Designing an antibody Fv against the Ras-associating domain of mouse Ral guanine nucleotide dissociation stimulator-like 2

Target domain: DCRIIRVQMELGEDGSVYKSILVTSQDKAPSVISRVLKKNNRDSAVASEFELVQLLPGDRELTIPHSANVFYAMDGASHDFLLRQRRR

Starting Fv: VH: QVQLVQSGAEVKKPGASVKVSCKASGYTSKYDRINWMRQAPGQGLEWMGWIKLINGKATYADKFQGRVTFTLDTSISTAYMELSRLRSDDTAVYYCARTPMAQSQPIPGFDIWGQGTLVTVSS VL: DVVMTQSPLSLPVTLGQPASISCRSSQSLGDKDSVANLHWYLQKPGQSPQLLIYLISNRLSGVPDRFSGSGSGTDFTLKISRVEAEDVGVYYCMQNDELPFTFGQGTKLEIK

The two are predicted to dock like this:
Amino acid sequence: DCRIIRVQMELGEDGSVYKSILVTSQDKAPSVISRVLKKNNRDSAVASEFELVQLLPGDRELTIPHSANVFYAMDGASHDFLLRQRRR
Amino acid sequence: QVQLVQSGAEVKKPGASVKVSCKASGYTSKYDRINWMRQAPGQGLEWMGWIKLINGKATYADKFQGRVTFTLDTSISTAYMELSRLRSDDTAVYYCARTPMAQSQPIPGFDIWGQGTLVTVSS
Amino acid sequence: DVVMTQSPLSLPVTLGQPASISCRSSQSLGDKDSVANLHWYLQKPGQSPQLLIYLISNRLSGVPDRFSGSGSGTDFTLKISRVEAEDVGVYYCMQNDELPFTFGQGTKLEIK
């Protein structure tokens, strides 16, 4: 099974385009992060410096742990995610 | 349920500026983007850029660099497009359209469009 | 800029017959682990454009199932299995994978 998520990078500057990423039931956050970085012409080796954030109704956010499965995060929830640099 | 309602038609002289409003009614997410397009008479659609509702930051297509400005007034749920130094070839219908976010279905296209605003530039 | 090229530009069709519209991009869109952000809009006479198909093949809610989209890489197609009078208008493909976002020139569908 595949699901489509929409991921945009949170850059300090505008200009980033969101990408429509195919995720499978085996995709955890690091693999999704790496693919988004690559599609935005960024070094995917720095994936550990980023976090995936699910955008939810009511202007809420949910940070997805690196051990979490992205495919199942979407059940009954938003398919829209933000990729942002981790805080120190 | 969400509608985008634009300001009325305008007639301008070359060299003037025009400011078109796009008011959202109904619920929008702070993560949505408002896109601006135009369509010259008898011609196709042209993307001019967007503004992000969350922070008011705009991205402009290079063709319009230096002549267009997008702004927001969040207190009245309204986005604006201002085009300056108008020329006769700026005569077009101008559209706003949203890119929805935080929906249960990912819809990356422009799902809701304003009704369009005709701007005529003539001497 | 990614140039989107539609064919035909004018498409007269007999009611009840199929119609097919081609959209080609100047560079490849999407790949094995992403879906091209390629969408189709219909602009009926005197109206704003309306979204029909998003992400190549997904019908927006309320769009009849006689509309279908397909394609990959640089080659995308919108099909109408049986044209009805309400389908008249100009069809546009649009990509928003790369800035600036670009539309095809439009295909005017008419009943002959």
């Amino acid at each position: 099974d595949c699901r489509i998520i929409r991921v945009q990078m949170e850059l300090g500057e505008d200009g980033s385009v969101y990408k429509s990423i195919l995720v499978t039931s085996q995709d955890k956050a690091p693999s999704v992060i790496s693919r988004v970085l690559k599609k935005n012409n960024r070094d995917s080796a720095v994936a550990s410096e980023f976090e995936l954030v699910q955008l939810l109704p009511g202007d809420r956010e949910l940070t997805i742990p690196h051990s979490a499965n992205v495919f199942y995060a979407m059940d009954g929830a938003s398919h829209d995610f933000l990729l942002r640099q981790r805080r120190r | 349920q969400v509608q985008l309602v634009q300001s009325g038609a305008e007639v301008k002289k070359p060299g003037a500026s025009v400011k078109v409003s796009c008011k959202a009614s109904g619920y929008t997410s702070k993560y949505d983007r408002i896109n601006w397009m135009r369509q010259a008479p008898g011609q196709g659609l042209e993307w001019m850029g967007w503004i992000k509702l969350i922070n008011g930051k705009a991205t402009y297509a290079d063709k319009f660099q230096g002549r267009v400005t997008f702004t927001l007034d969040t207190s009245i749920s309204t986005a604006y497009m201002e085009l300056s130094r108008l020329r006769s070839d700026d005569t077009a219908v101008y559209y706003c359209a949203r890119t929805p976010m935080a929906q249960s279905q990912p819809i990356p296209g422009f799902d809701i469009w304003g009704q369009g605003t005709l701007v005529t530039v003539s001497s | 800029d990614v140039v989107m090229t539609q064919s035909p530009l004018s498409l007269p069709v007999t009611l009840g017959q199929p119609a097919s519209i081609s959209c080609r991009s100047s560079q490849s869109l999407g790949d094995k682990d992403s879906v091209a952000n390629l969408h189709w809009y219909l602009q009926k006479p005197g109206q704003s454009p309306q979204l029909l198909i998003y992400l190549i093949s997904n019908r927006l809610s309320g769009v009849p199932d006689r509309f279908s989209g397909s394609g990959s890489g640089t080659d995308f197609t919108l099909k109408i299995s049986r044209v009805e009078a309400e389908d008249v208008g100009v069809y546009y493909c649009m990509q928003n994978d790369e800035l600036p976002f670009t539309f095809g020139q439009g295909t005017k569908l008419e009943i002959k």

The site runs across the target's strands and neighboring loops. Heavy CDR-H3 lies along target Arg6, Leu55, Leu56, His79 and Asp80, while heavy Arg33 and Trp50 meet the loop around target Ser16. Light CDR-L1 pairs with the backbone of target Ser20 and Leu22 and reaches Arg35 and Lys39 on a target helix.

Numbering is sequential along each chain, with no antibody scheme applied. All structures and outcomes here come from computational prediction, not from an assay. Each round starts from the best design so far and is compared with it.

Round 1 changes light serine 34 to histidine, and the predicted verdict is neutral for binding. Both side chains rest against target Lys39 and hydrogen-bond to it. The ring also reaches target Ile21, to no apparent benefit, so serine stays.

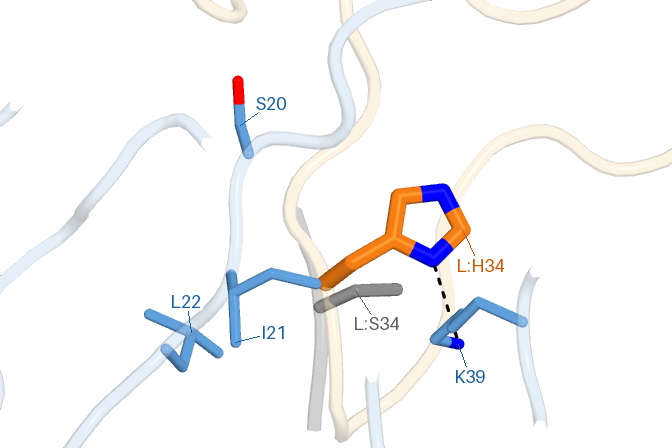
Light serine 34 (gray) to histidine (orange), with target Ser20, Ile21, Leu22 and Lys39 in blue. In every panel, a dashed line is a polar contact in that particular model; the text goes by what most predictions agree on, which may be fewer bonds.

For the heavy alanine 102 to aspartate variant in round 2, predicted binding deteriorates slightly. The backbone hydrogen bond to target Asp80 survives, but this residue's packing against target Leu55 and Leu56 goes. A carboxylate probably suits those leucines less than a methyl does, and alanine is retained.

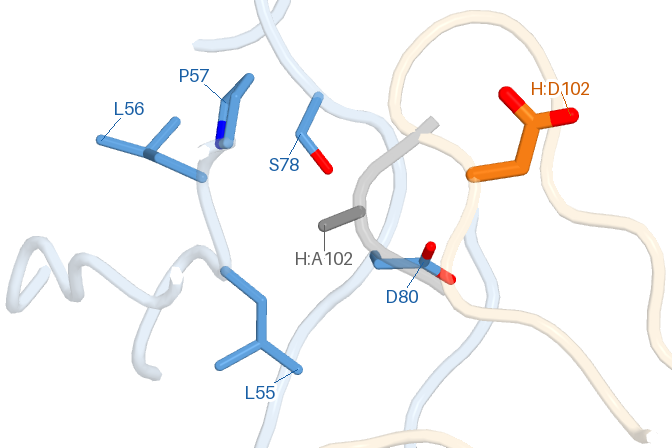
Heavy alanine 102 to aspartate, with target Leu55, Leu56 and Asp80.

In round 3, the heavy glutamine 103 to threonine change seems to do little to modelled binding. Threonine keeps the backbone bond to target Asp80 and adds others to Ser78 and His79. Extra hydrogen bonds alone appear insufficient here, and the mutation is dropped.

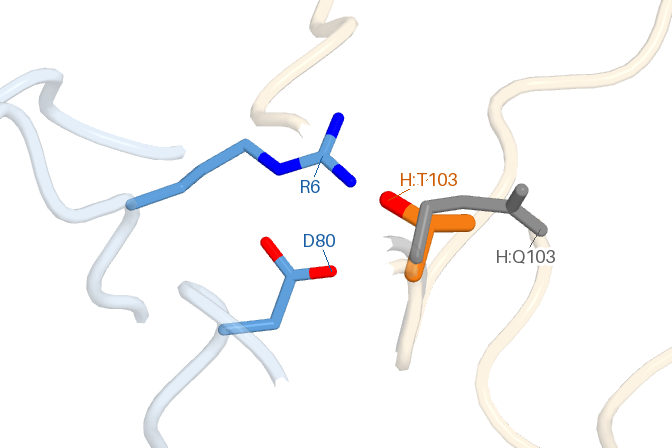
Heavy glutamine 103 to threonine, with target Arg6 and Asp80.

Introduced together in round 4, heavy threonine 28 to isoleucine and light aspartate 97 to glutamate leave predicted affinity about the same. Heavy position 28 has no lasting target contact either way. Light position 97 bonds to target Lys19 through its backbone, which either acid can supply. Neither mutation is kept.

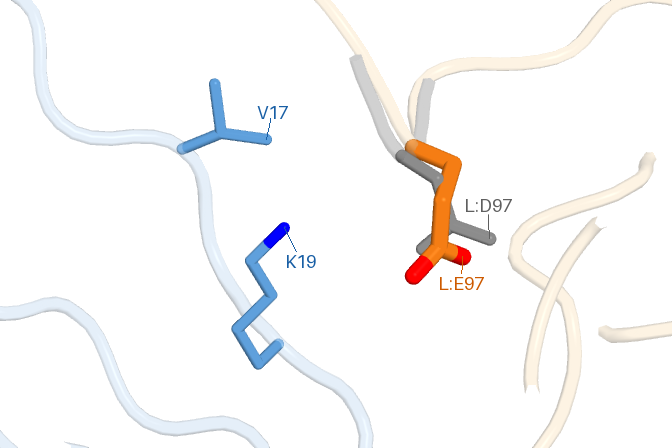
Light aspartate 97 to glutamate, with target Val17 and Lys19.

Following light serine 34 to threonine and light leucine 99 to alanine in round 5, the complex is predicted to be less stable. Threonine still touches target Lys39 but loses the hydrogen bond. Alanine hardly reaches target Val17, which leucine covers, and light Phe101 loses its contact there too. Either mutation could be responsible, and both are discarded.

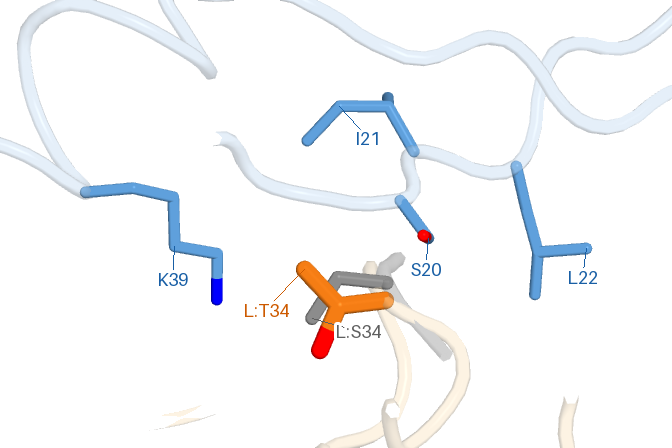
Light serine 34 to threonine, with target Ile21 and Lys39.

Round 6 changes heavy lysine 52 to glutamine, and the computed verdict is stabilizing. Lysine only grazes target Gln8 and Asp14, whereas glutamine hydrogen-bonds to the backbone of target Glu13. Heavy Lys57 also gains a salt bridge to target Asp14. The shorter amide probably fits this loop better, despite the loop's negative charge. Gln52 carries forward.

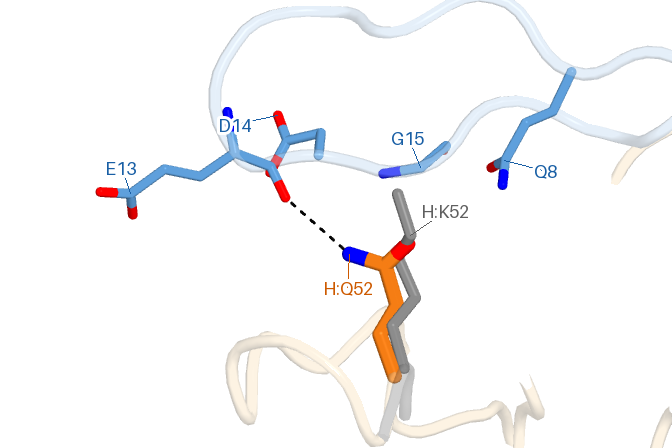
Heavy lysine 52 to glutamine, with target Gln8, Glu13 and Asp14.

For round 7's variant, heavy proline 108 to tyrosine with light valine 35 to phenylalanine, modelled binding deteriorates. Tyrosine lies against target Arg6, which proline scarcely meets, and phenylalanine keeps valine's contacts with target Ile4, Ser20 and Leu22. Elsewhere, the salt bridge to target Asp14 and light Asn37's bond to target Tyr18 disappear. The local contacts don't explain the decline, and the pair is dropped.

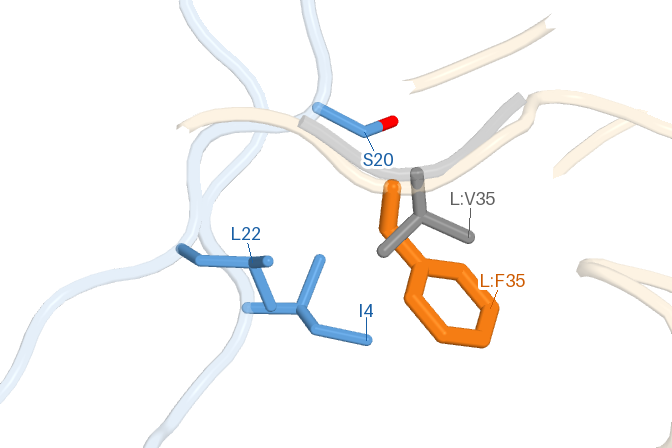
Light valine 35 to phenylalanine, with target Ile4, Ser20 and Leu22.

In round 8, changing heavy glutamine 103 to tyrosine and heavy proline 108 to threonine seems to help predicted binding. Where glutamine offers just a backbone bond, tyrosine spreads over target Leu55, Leu56, Pro57 and Ser78, taking over the leucines from heavy Ala102, and pairs with the backbone of target His79. Thr108 settles against target Arg6. Covering the hydrophobic patch is a plausible cause, since threonine at 103 adds only hydrogen bonds and is neutral, but neither mutation is tested alone. Both carry forward.

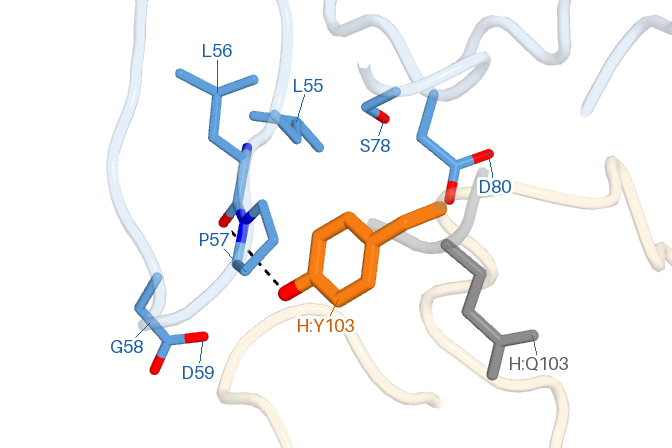
Heavy glutamine 103 to tyrosine, with target Leu55, Leu56, Pro57 and Ser78.

Introduced in round 9, heavy serine 104 to aspartate gives a computed affinity that is roughly conserved. Both residues merely brush target His79, so the new charge seems to have little to act on. The best design so far is unchanged.

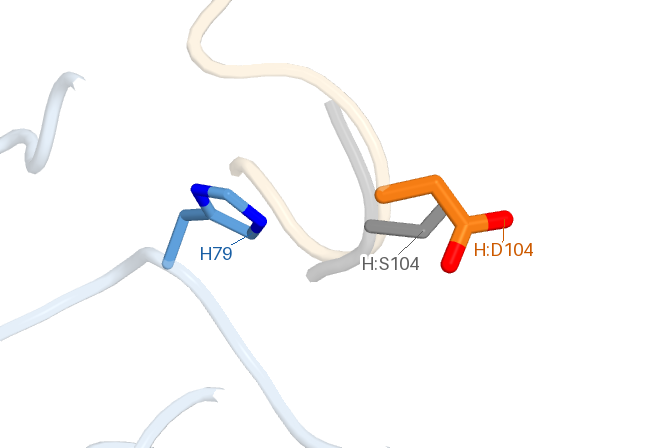
Heavy serine 104 to aspartate, with target His79.

Following heavy arginine 33 to asparagine in round 10, the modelled complex is less stable. Arginine hydrogen-bonds to target Gln8, Tyr18 and the Ser16 backbone while lying against Tyr18. Asparagine keeps only the Tyr18 bond, and heavy Trp50 slips off target Ser16 and Val17. The short side chain probably cannot span these partners, so arginine stays.

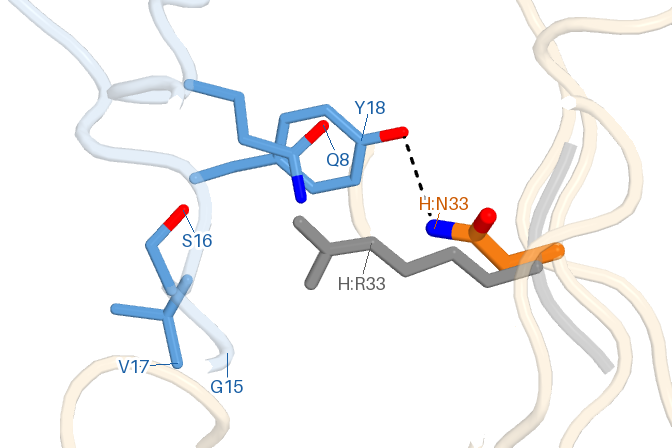
Heavy arginine 33 to asparagine, with target Gln8, Ser16 and Tyr18.

For round 11's variant, heavy proline 106 to glutamine with light valine 35 to serine, predicted binding deteriorates sharply. Glutamine keeps proline's contact with target Ile4 and adds bonds to the backbone of Ile4 and His79. Serine preserves the backbone pairing with target Ser20 but gives up valine's packing on target Ile4 and Leu22. Lost hydrophobic cover, a floppier CDR-H3 or both may outweigh the new bonds. Neither mutation is kept.

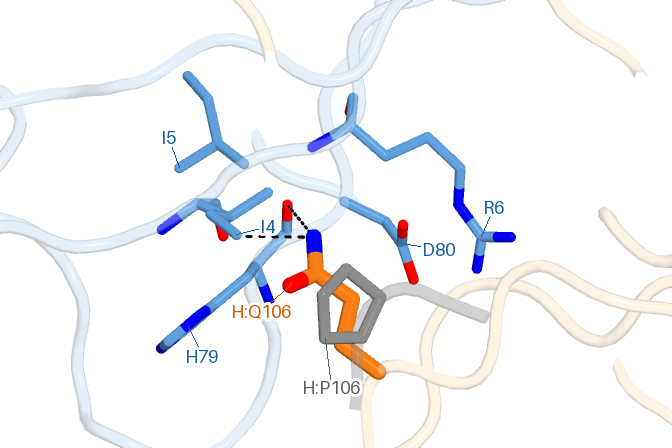
Heavy proline 106 to glutamine, with target Ile4 and His79.

In round 12, the heavy lysine 57 to arginine change seems to make little difference to computed binding. Both residues lean on target Glu13, and arginine adds a salt bridge to it. Losses elsewhere, including heavy Thr108's contact with target Arg6, may offset that. Lysine remains.

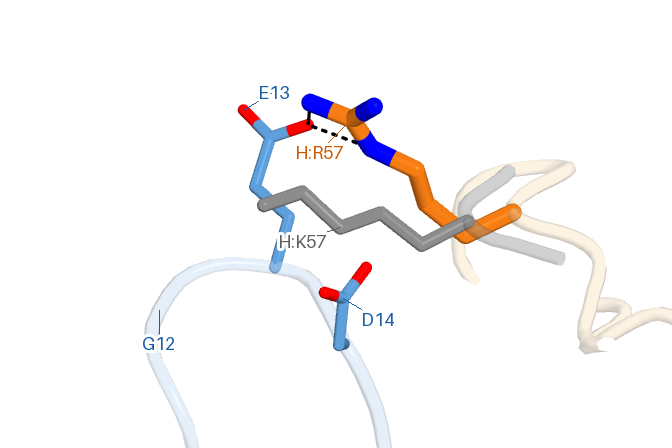
Heavy lysine 57 to arginine, with target Gly12, Glu13 and Asp14.

Introduced together in round 13, heavy arginine 33 to tyrosine and light serine 34 to threonine severely compromise predicted affinity. Tyrosine still contacts target Gln8 and Tyr18 but lacks arginine's hydrogen bonds to Ser16 and Tyr18. Threonine, like serine, rests on target Lys39. The broken arginine network is a likely contributor, though threonine also features in round 5's decline. Both are discarded.

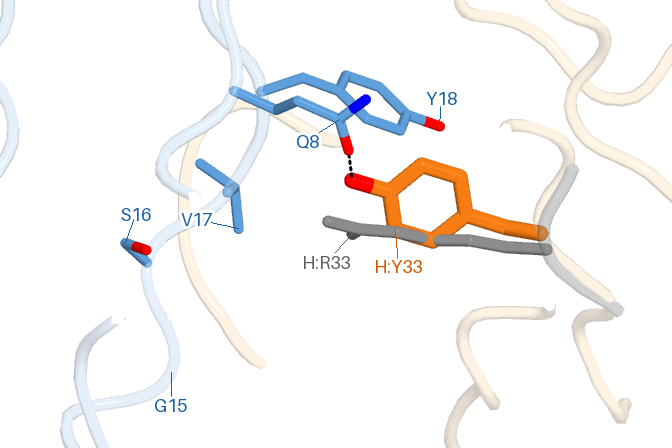
Heavy arginine 33 to tyrosine, with target Gln8, Ser16 and Tyr18.

Following heavy proline 100 to isoleucine and heavy serine 104 to aspartate in round 14, the complex is predicted to be more stable. Isoleucine loses proline's backbone bond to target Arg6, and aspartate only skims target Ala77 and His79, so the direct contacts don't explain the gain. Farther away, heavy Gln52 adds a bond to the target Gly15 backbone, and light Asp33 forms a salt bridge with target Arg35. Since Asp104 alone is neutral in round 9, Ile100 or the combination is the likely cause. Both carry forward.

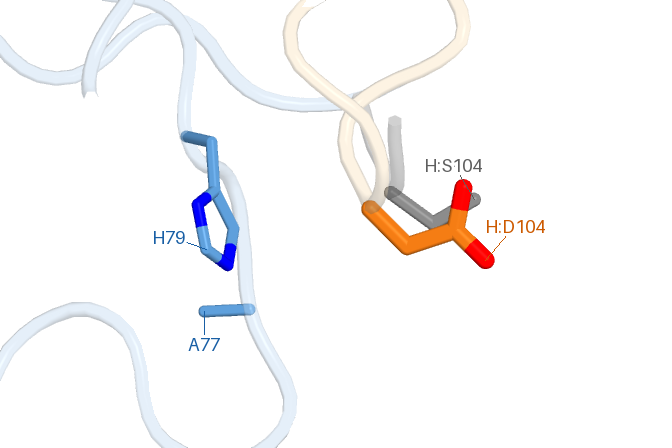
Heavy serine 104 to aspartate, with target Ala77 and His79.

Round 15 changes heavy glutamine 52 to tyrosine and light valine 35 to glutamine, and the predicted verdict is destabilizing. Tyrosine trades bonds to the target Glu13 and Gly15 backbone for one to Gln8, while heavy Asn55 and Lys57 also lose bonds to that loop. Light Gln35 keeps valine's contacts with target Ile4 and Ser20 but leaves Leu22. Either loss could matter, and the pair is dropped.

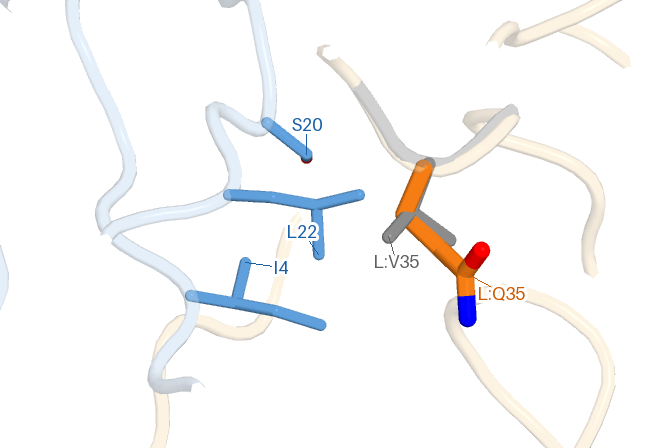
Light valine 35 to glutamine, with target Ile4, Ser20 and Leu22.

For round 16's variant, heavy threonine 99 to phenylalanine with light aspartate 31 to phenylalanine, binding is expected to weaken. Heavy Phe99 presses against target Arg6 and Tyr18, where threonine makes little contact. Light Phe31 replaces a salt bridge to target Lys39 with packing on Lys38 and Lys39. Heavy Tyr103 also comes off target Leu55 and Leu56, so the new rings may cost more than they add. Neither is kept.

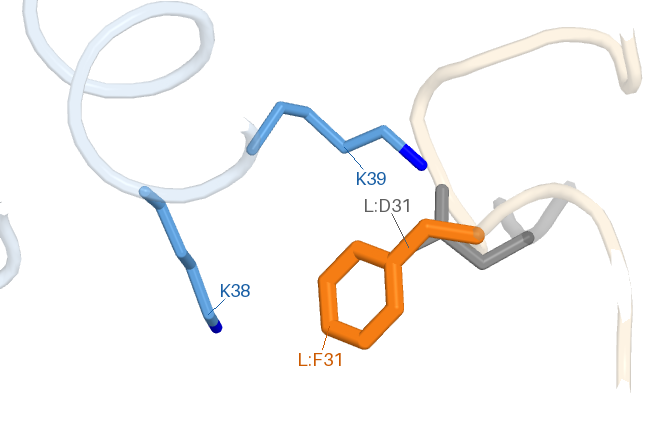
Light aspartate 31 to phenylalanine, with target Lys38 and Lys39.

In round 17, changing heavy arginine 33 to asparagine and heavy glutamine 52 to glutamate seems to hurt modelled binding badly. Asparagine loses arginine's bonds to target Gln8 and Ser16. Position 52 switches from target Glu13 and Gly15 to Ser16, and the salt bridge to target Asp14 breaks. Asn33 is already unfavorable alone in round 10, and repulsion between glutamate and the acidic loop may add to that. Both are discarded.

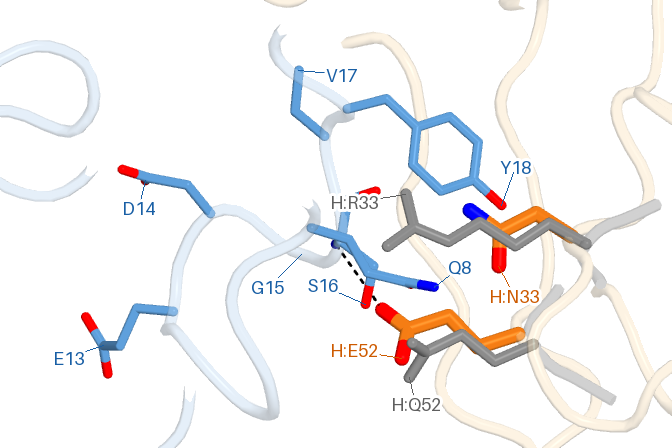
Heavy arginine 33 to asparagine and glutamine 52 to glutamate, with target Gln8 and Glu13 through Tyr18.

Introduced together in round 18, heavy aspartate 104 to leucine and light phenylalanine 101 to methionine compromise computed affinity. Leucine turns a glancing contact with target Ala77 into packing, but methionine loses phenylalanine's hold on target Val17. Uncovering Val17 would fit round 5 as well, although neither round isolates it. The pair is dropped.

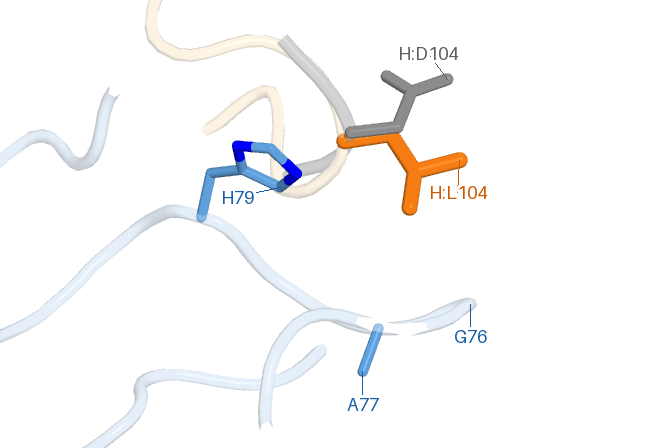
Heavy aspartate 104 to leucine, with target Gly76, Ala77 and His79.

The best design overall comes from round 14 and is predicted to bind far better than the start. Its new residues are all heavy: Gln52, Ile100, Tyr103, Asp104 and Thr108.

Final Fv: VH: QVQLVQSGAEVKKPGASVKVSCKASGYTSKYDRINWMRQAPGQGLEWMGWIQLINGKATYADKFQGRVTFTLDTSISTAYMELSRLRSDDTAVYYCARTIMAYDQPITGFDIWGQGTLVTVSS VL: DVVMTQSPLSLPVTLGQPASISCRSSQSLGDKDSVANLHWYLQKPGQSPQLLIYLISNRLSGVPDRFSGSGSGTDFTLKISRVEAEDVGVYYCMQNDELPFTFGQGTKLEIK

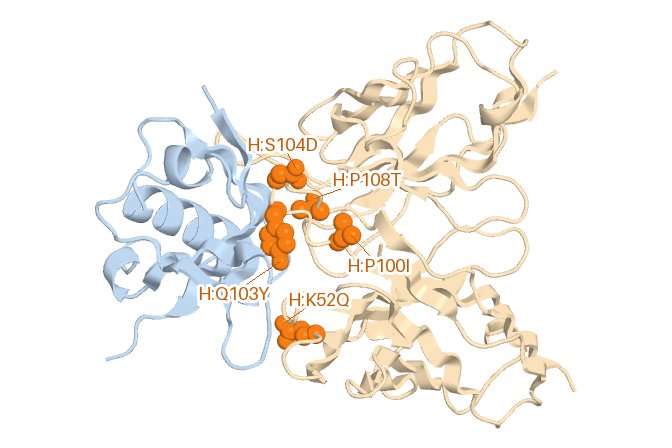
The final complex, with the target pale blue, the binder pale orange and side chains that differ from the start as orange spheres.

On the heavy chain, the predictions favor a long hydrogen-bond donor, Arg33, spanning target Gln8, Ser16 and Tyr18, and a neutral amide, Gln52, against the backbone of the target's acidic loop. In CDR-H3 they favor aromatic Tyr103 over target Leu55 to Pro57 together with Thr108 beside target Arg6, and Ile100 together with Asp104.

On the light chain, where the evidence comes mostly from paired mutations, they favor keeping compact, hydrophobic Val35 on target Ile4 and Leu22, acidic Asp31 and a hydrogen-bonding serine or histidine at 34 by target Lys39, and nonpolar Leu99 and Phe101 over target Val17. They argue against replacing heavy Arg33, putting an acid at heavy 102 or possibly 52, and giving up established hydrophobic cover or salt bridges for extra contacts elsewhere.